Editing a minibinder against an AsnC family transcriptional regulator

The target, an AsnC family regulator from Alphaproteobacteria: MYIRKRDAIDRNLIAALEEDARISTSELARKLGVARSTVNERIARLEREGVIMGYSAIVRPELDVQETRTMLFITCNRAHWSRIVSTLESYPEIHECVTVSGNYSLMCTVRTPCAEDLDALVEEVAAIPGITTIDTMVVLASKFARNATISAPQPAPRLQLAS

The starting design, an 89-residue minibinder: SDKAWAERKLRPSLQRLFRFYIAYGGELYPGITVDELFRMMKREAPKIRKLILDLARERGLTEEEIRRILSRVFDEVEEEAREALARAN

Co-folded model of the target and the binder:
């Protein structure tokens, strides 16, 4: 039984798409020295296998769009954190939840359309059994970001698209 | 009453859910229409707002009572959201 591994063509194709997701299959074929049909087959396989999870545009934030980005730092008993994490995962406003060292247990990144919605979300989250404290730290300005994955699928409750 | 409590907790939470998906739904689900988005939100609402529903169960509400309240409040908030979208466009 063979386990198919990523070869040099797969790696170079992925790297080219990471650099320019709009690159044509003709240009990819030329750059990689392979037939266009090979490019098409490889891309389809990488997408089907979930190696390529999706594509996105990187868009400059609009200055007049209301949005509050916030970090929540949560203190809770470690014995309860798995149940707490599962409950947090149900909130689509929460983009990311990680464990942290230091005085807190978890850090969540949150996006809400306004500060009032942030306040209401925090009040609701604070009612989760086992949470001791929540400190909110609103992101005031982004100074820079490197290697950010803006549109990669993130763990948020997903609506079922099939009717 | 416990039914009144459940409605008081659900209504603001669902209003917030609609604001979230109106703001970001097109980004999260490219090409989705408003009707498709709201229909999917109603299907998934029990999972997305599970905490409030669990608290309602702890207060002694039956599953049938919870389903009825959730469905009614969701429909009312949806109507409000559709009116707001119509005014904003």
């Amino acid at each position: 039984m063979y386990i198919r591994k990523r070869d040099a063509i797969d790696r170079n194709l992925i790297a080219a798409l990471e650099e320019d997701a709009r690159i044509s299959t003709s240009e990819l074929a030329r750059k990689l020295g392979v037939a266009r049909s090979t490019v098409n087959e490889r891309i389809a396989r990488l997408e089907r296998e979930g190696v390529i999870m999706g594509y996105s545009a990187i868009v400059r934030p609009e200055l007049d769009v209301q949005e509050t980005r916030t970090m929540l730092f949560i203190t809770c008993n470690r014995a309860h954190w798995s149940r707490i994490v599962s409950t947090l995962e149900s909130y689509p406003e929460i983009h990311e939840c990680v464990t942290v060292s230091g005085n807190y247990s978890l850090m969540c990144t949150v996006r809400t359309p306004c500060a009032e919605d942030l306040d209401a979300l925090v009040e609701e989250v604070a009612a989760i059994p086992g949470i001791t404290t929540i400190d909110t730290m609103v992101v005031l300005a982004s100074k820079f970001a490197r290697n950010a994955t803006i549109s990669a699928p993130q763990p948020a409750p997903r609506l079922q698209l099939a009717s | 009453s416990d039914k009144a409590w459940a409605e008081r907790k659900l209504r603001p939470s669902l209003q917030r859910l609609f604001r979230f998906y109106i703001a970001y739904g097109g980004e999260l689900y490219p090409g989705i229409t408003v009707d498709e988005l709201f229909r999917m939100m109603k299907r998934e609402a029990p999972k997305i707002r599970k905490l409030i529903l669990d608290l309602a169960r702890e207060r002694g509400l039956t599953e049938e009572e919870i389903r009825r309240i959730l469905s009614r409040v969701f429909d009312e908030v949806e109507e409000e959201a559709r009116e707001a979208l119509a005014r904003a466009n």

The site on the target combined the loop prolines P92 and P113 with acidic residues (E67, E93, D117 and E124) and the basic strand residue R111. Helix 1 of the binder ran across this surface, while helix 2 met P92, E93 and the region from E124 to I128. Helix 2 and the loop before it also reached the target's tail, around L159.

All structures and effects described here were computed, and none was measured by experiment. Each candidate was made from, and compared with, the best design so far, called the baseline. Edited positions always belong to the binder.

Swapped into the starting design, Y24->H/E27->R greatly impaired predicted binding, and the complex could no longer be modelled reliably. On helix 1, Y24 had rested against target E67, R111, T112 and P113 and hydrogen-bonded to the T112 backbone, while E27 had formed a salt bridge with R111. A smaller ring may have fitted poorly, and arginine would have set one positive charge beside another.

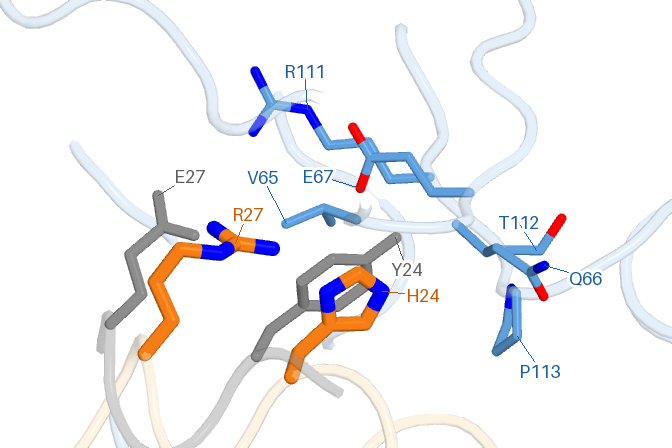
Y24->H/E27->R near target E67, R111, T112 and P113, with old side chains in gray, new ones in orange and target residues in blue. Each close-up shows one of several predicted models, with close polar atoms joined by dashes; a bond that most other predictions lack is treated as absent in the text.

Much weaker binding was computed for Y24->I/Y29->W, with no dependable placement of the binder. Isoleucine offers neither the flat ring nor the hydroxyl of Y24. In the binder's loop, Y29 had lain against target R158 and L159 and bonded to the L159 backbone, an arrangement that the bulkier tryptophan might not reproduce. Either edit could have been responsible.

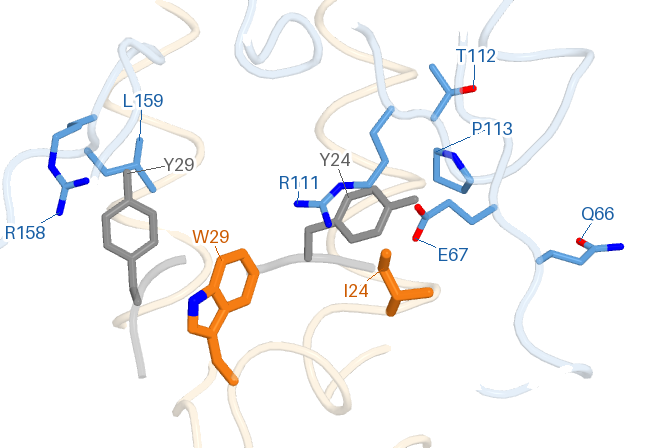
Y24->I/Y29->W laid onto the baseline's pose, with target E67, R111, P113, R158 and L159.

The candidate with Y24->F/R49->E was a weaker predicted hit than the baseline. The binder shifted, and F24 kept the tyrosine's neighbors but lost the hydrogen bond to target T112. On helix 2, R49 had paired with target E93, whereas E49 found no lasting partner. The missing hydroxyl and the reversed charge were both plausible costs.

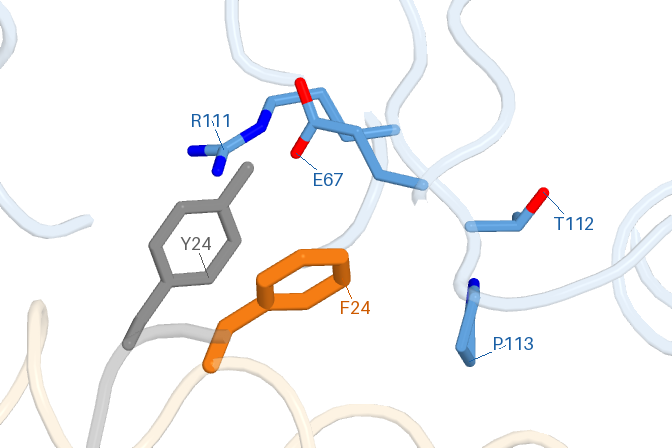
Y24->F with the old binder laid onto the new pose, beside target E67, R111, T112 and P113.

Introducing F20->T/M40->V/E44->Y severely impaired modelled binding and left the binder's position uncertain. F20 on helix 1 had covered target P92 and E93. On helix 2, M40 had touched target L159, Q160 and L161, and E44 had touched L159. Shorter, beta-branched residues at 20 and 40 probably buried less surface and suited the helices less well, although the three edits were not separated.

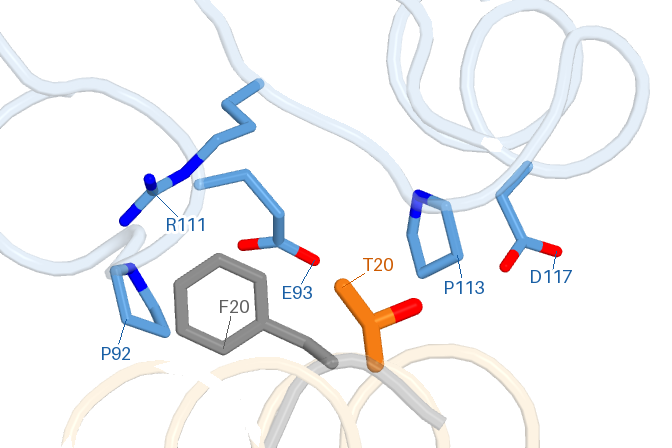
F20->T laid onto the baseline's pose, with target P92, E93, R111, P113 and D117.

For E27->D alone, the computation gave weaker binding. The salt bridge to target R111 disappeared, and D27 lay against target A156 and P157 instead. Aspartate keeps the charge of glutamate but is one methylene shorter, which suggested that reach mattered at this position.

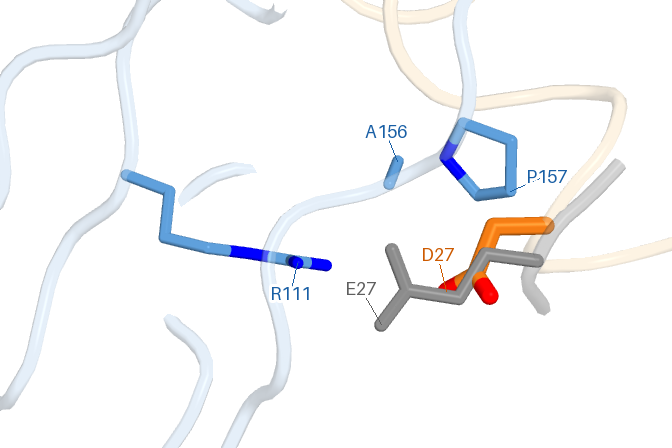
E27->D with target R111, A156 and P157.

The binder carrying Y21->K/E44->N/I48->N was predicted to be a far weaker hit, and it gave no trustworthy complex. Y21 on helix 1 and I48 on helix 2 had both contacted target P92, while Y21 and E44 had met target L159. A proline ring presents a nonpolar face, so surrounding it with lysine and asparagine may have removed useful hydrophobic contact.

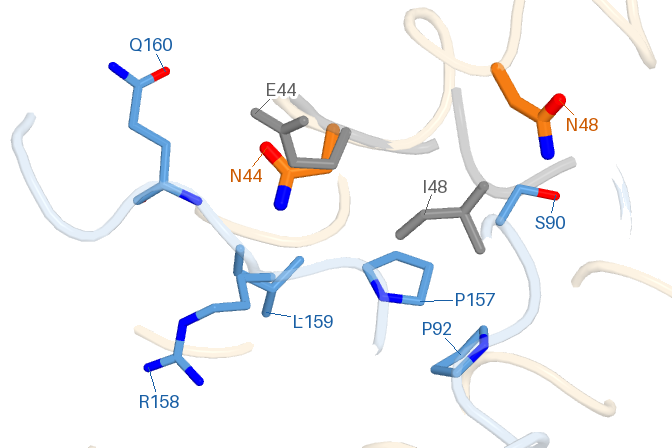
I48->N/E44->N laid onto the baseline's pose, with target S90, P92 and P157 through Q160.

Swapped in by itself, I48->Y boosted predicted binding, and this candidate became the baseline. Isoleucine had sat against target P92, whereas tyrosine only grazed S90 and P92. These contacts did not explain the gain.

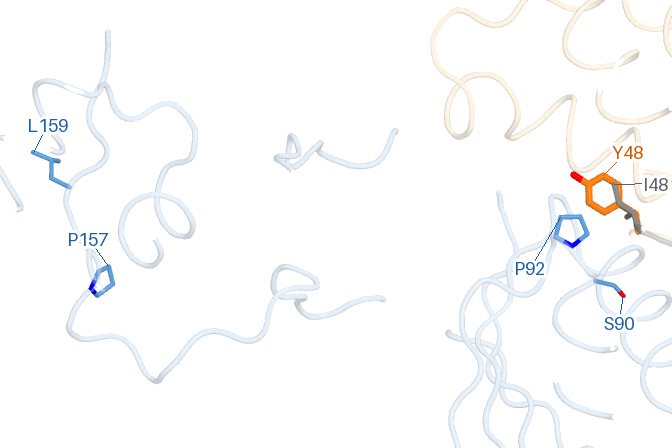
I48->Y with target S90, P92, P157 and L159.

Far weaker binding was computed for R16->Q/K47->N/Y48->D, and the binder could not be placed with confidence. R16 on helix 1 had formed salt bridges with target E93 and E124 while lying along D117 and L121. Neutral glutamine cannot complement that acidic patch in the same way. K47 and Y48 on helix 2 had made only glancing contact near target S90, but their edits also made the binder more negative, which may have added to the loss.

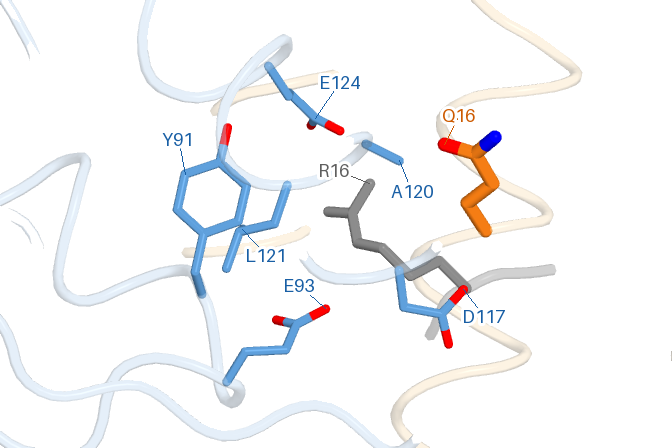
R16->Q laid onto the baseline's pose, with target E93, D117, L121 and E124.

With L17->E/L28->F/R49->E, the binder was a much weaker hit in the prediction, and its orientation was unresolved. L17 on helix 1 had pressed against target P92. L28, on the same helix, had merely brushed target R111, and R49 by now only skimmed target Y91, E93 and E124. New carboxylates beside a proline and an acidic patch were likely liabilities, though the share of each edit was unknown.

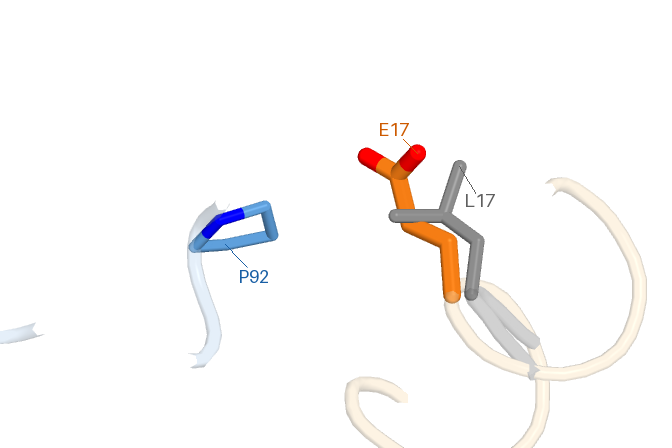
L17->E laid onto the baseline's pose, beside target P92.

The A23->H/K47->R change strengthened modelled binding, and both edits were carried forward. The binder moved on the site, and H23 on helix 1 kept alanine's contact with target P113 while adding a hydrogen bond to the backbone of target Q66. R47, like the lysine before it, scarcely reached target S90. The longer, polar histidine offered a possible explanation, but it was not tested alone.

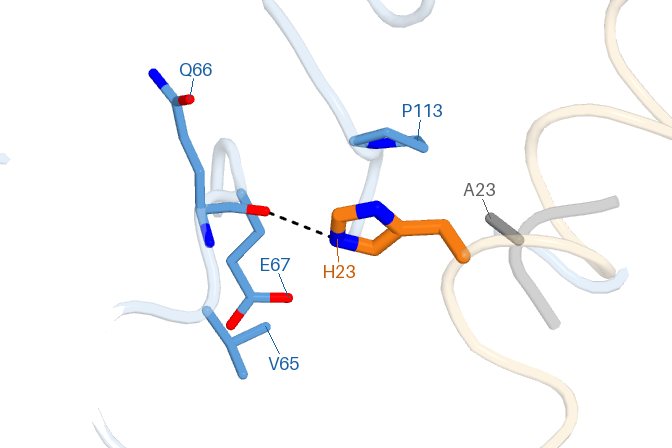
A23->H with target V65, Q66, E67 and P113.

Tighter binding was computed for F20->Y/Y21->M/L28->E, and all three edits entered the baseline. Y20 still covered target P92 and E93, and its added hydroxyl allowed hydrogen bonds to the P92 backbone and to target H95. M21 preserved the old contact with P92. L28 had lacked a steady partner in the preceding baseline, but E28 formed a salt bridge with target R111. The binder also shifted, and its Y48 settled against P92. The gain may have come from adding polar bonds while keeping the proline covered.

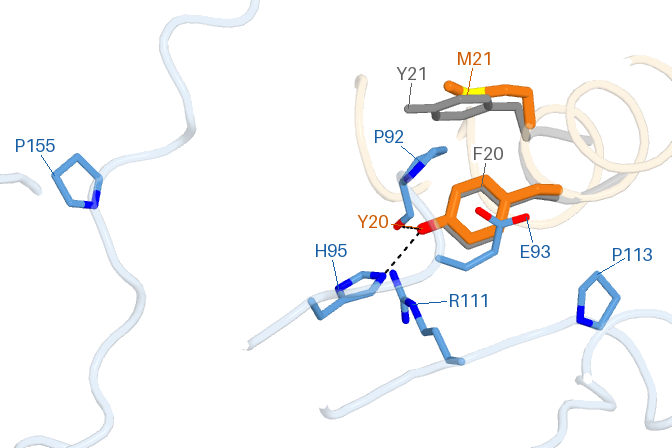
F20->Y/Y21->M with target P92, E93, H95 and R111.

The candidate with R49->W was a far weaker predicted hit than this baseline. R49 had touched target Y91 and E124 only lightly, and W49 made no persistent contact. Elsewhere, binder R16 stopped resting against target D117. Such small changes hardly accounted for so large a loss, so arginine may have helped through its charge near the acidic patch, or tryptophan may have disturbed its neighbors.

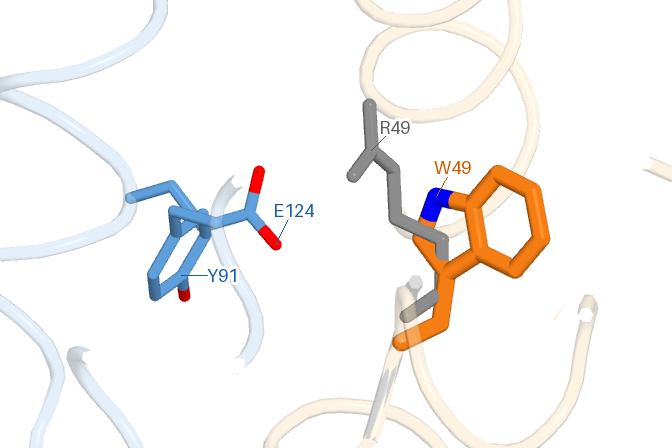
R49->W with target Y91 and E124.

Placed in the baseline, Y20->A/I32->N/Y48->V sharply reduced predicted binding, and no reliable complex emerged. Alanine removed the ring and hydroxyl with which Y20 had engaged target P92, E93 and H95, and valine shortened another side chain that had lain on P92. I32, in the binder's loop, had no stable contact with the target, although a polar replacement might have affected the binder's own fold.

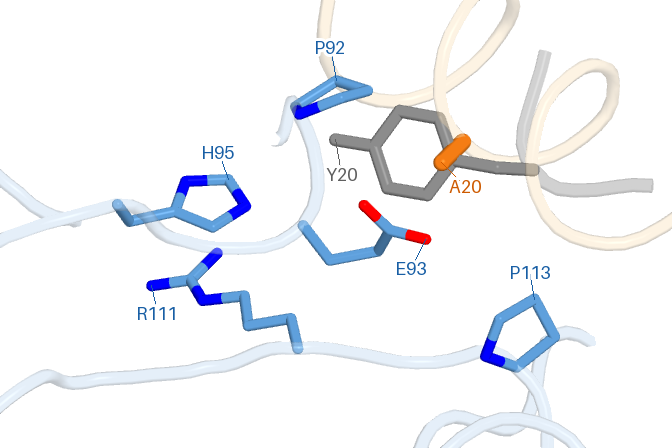
Y20->A with target P92, E93, H95, R111 and P113.

Essentially unaltered binding was computed for R47->K/Y48->L/T62->S, so the baseline was retained. Either basic residue at 47 just brushed target S90, and loop position 62 had no steady target contact before or after. L48 grazed target S90 and P92, where tyrosine had rested more fully on P92. These positions appeared to tolerate some variation, at least in this combination.

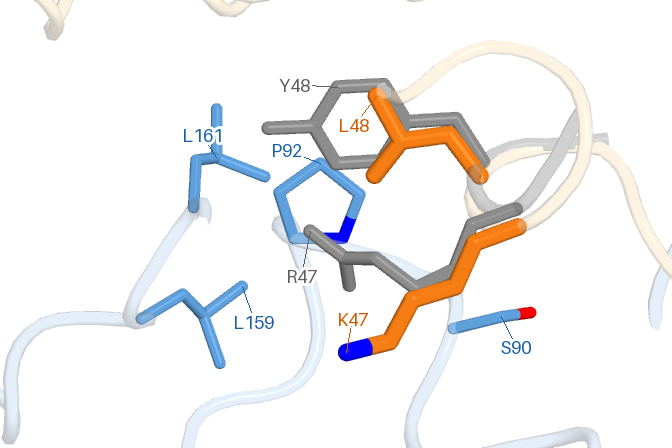
Y48->L/R47->K with target S90, P92, L159 and L161.

The binder with R19->W/E28->Q was predicted to be a much weaker hit, with no well-defined position on the target. On helix 1, R19 had lain against target D117 and formed a salt bridge with it, while E28 had paired with target R111. Both replacements were neutral, so the loss of either charge pair, or the bulk of tryptophan, could have been the cause.

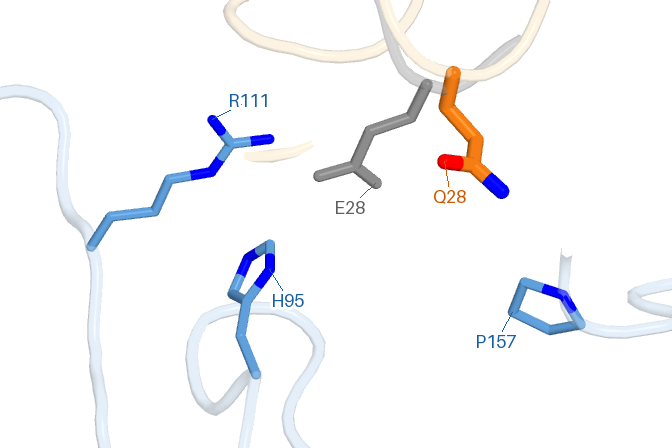
E28->Q laid onto the baseline's pose, with target H95, R111 and P157.

The best design overall carried F20->Y/Y21->M/A23->H/L28->E/K47->R/I48->Y. Its predicted binding was far better than that of the start, and its interface was modelled with confidence.

The final sequence: SDKAWAERKLRPSLQRLFRYMIHYGGEEYPGITVDELFRMMKREAPRYRKLILDLARERGLTEEEIRRILSRVFDEVEEEAREALARAN

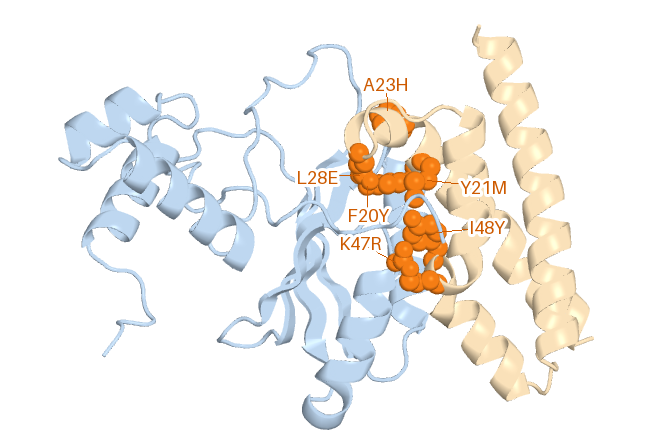
The whole final complex, with the target in pale blue, the binder in pale orange and the side chains that differ from the start as orange spheres.

The predictions favored an interface carried mainly by helix 1, with charges matched to the site. Binder R16 faced target E93 and E124, with S13 also bonding to E124, and binder R19 faced target D117. Glutamates at 27 and 28 met target R111. Target P92 was best surrounded by nonpolar or aromatic side chains, here L17, Y20, M21 and Y48, while binder L51 lay against target E124, A127 and I128. The favored design also had rings able to form hydrogen bonds at 20, 23 and 24, each of which covered a target proline and bonded to nearby backbone.

The clearest things to avoid were shortening E27 to aspartate and replacing R49 with tryptophan, since each weakened predicted binding on its own. Evidence from combined edits also argued against neutralizing or reversing the paired charges, removing the ring at 20 or the tyrosine at 24, and placing charged or small polar side chains against target P92.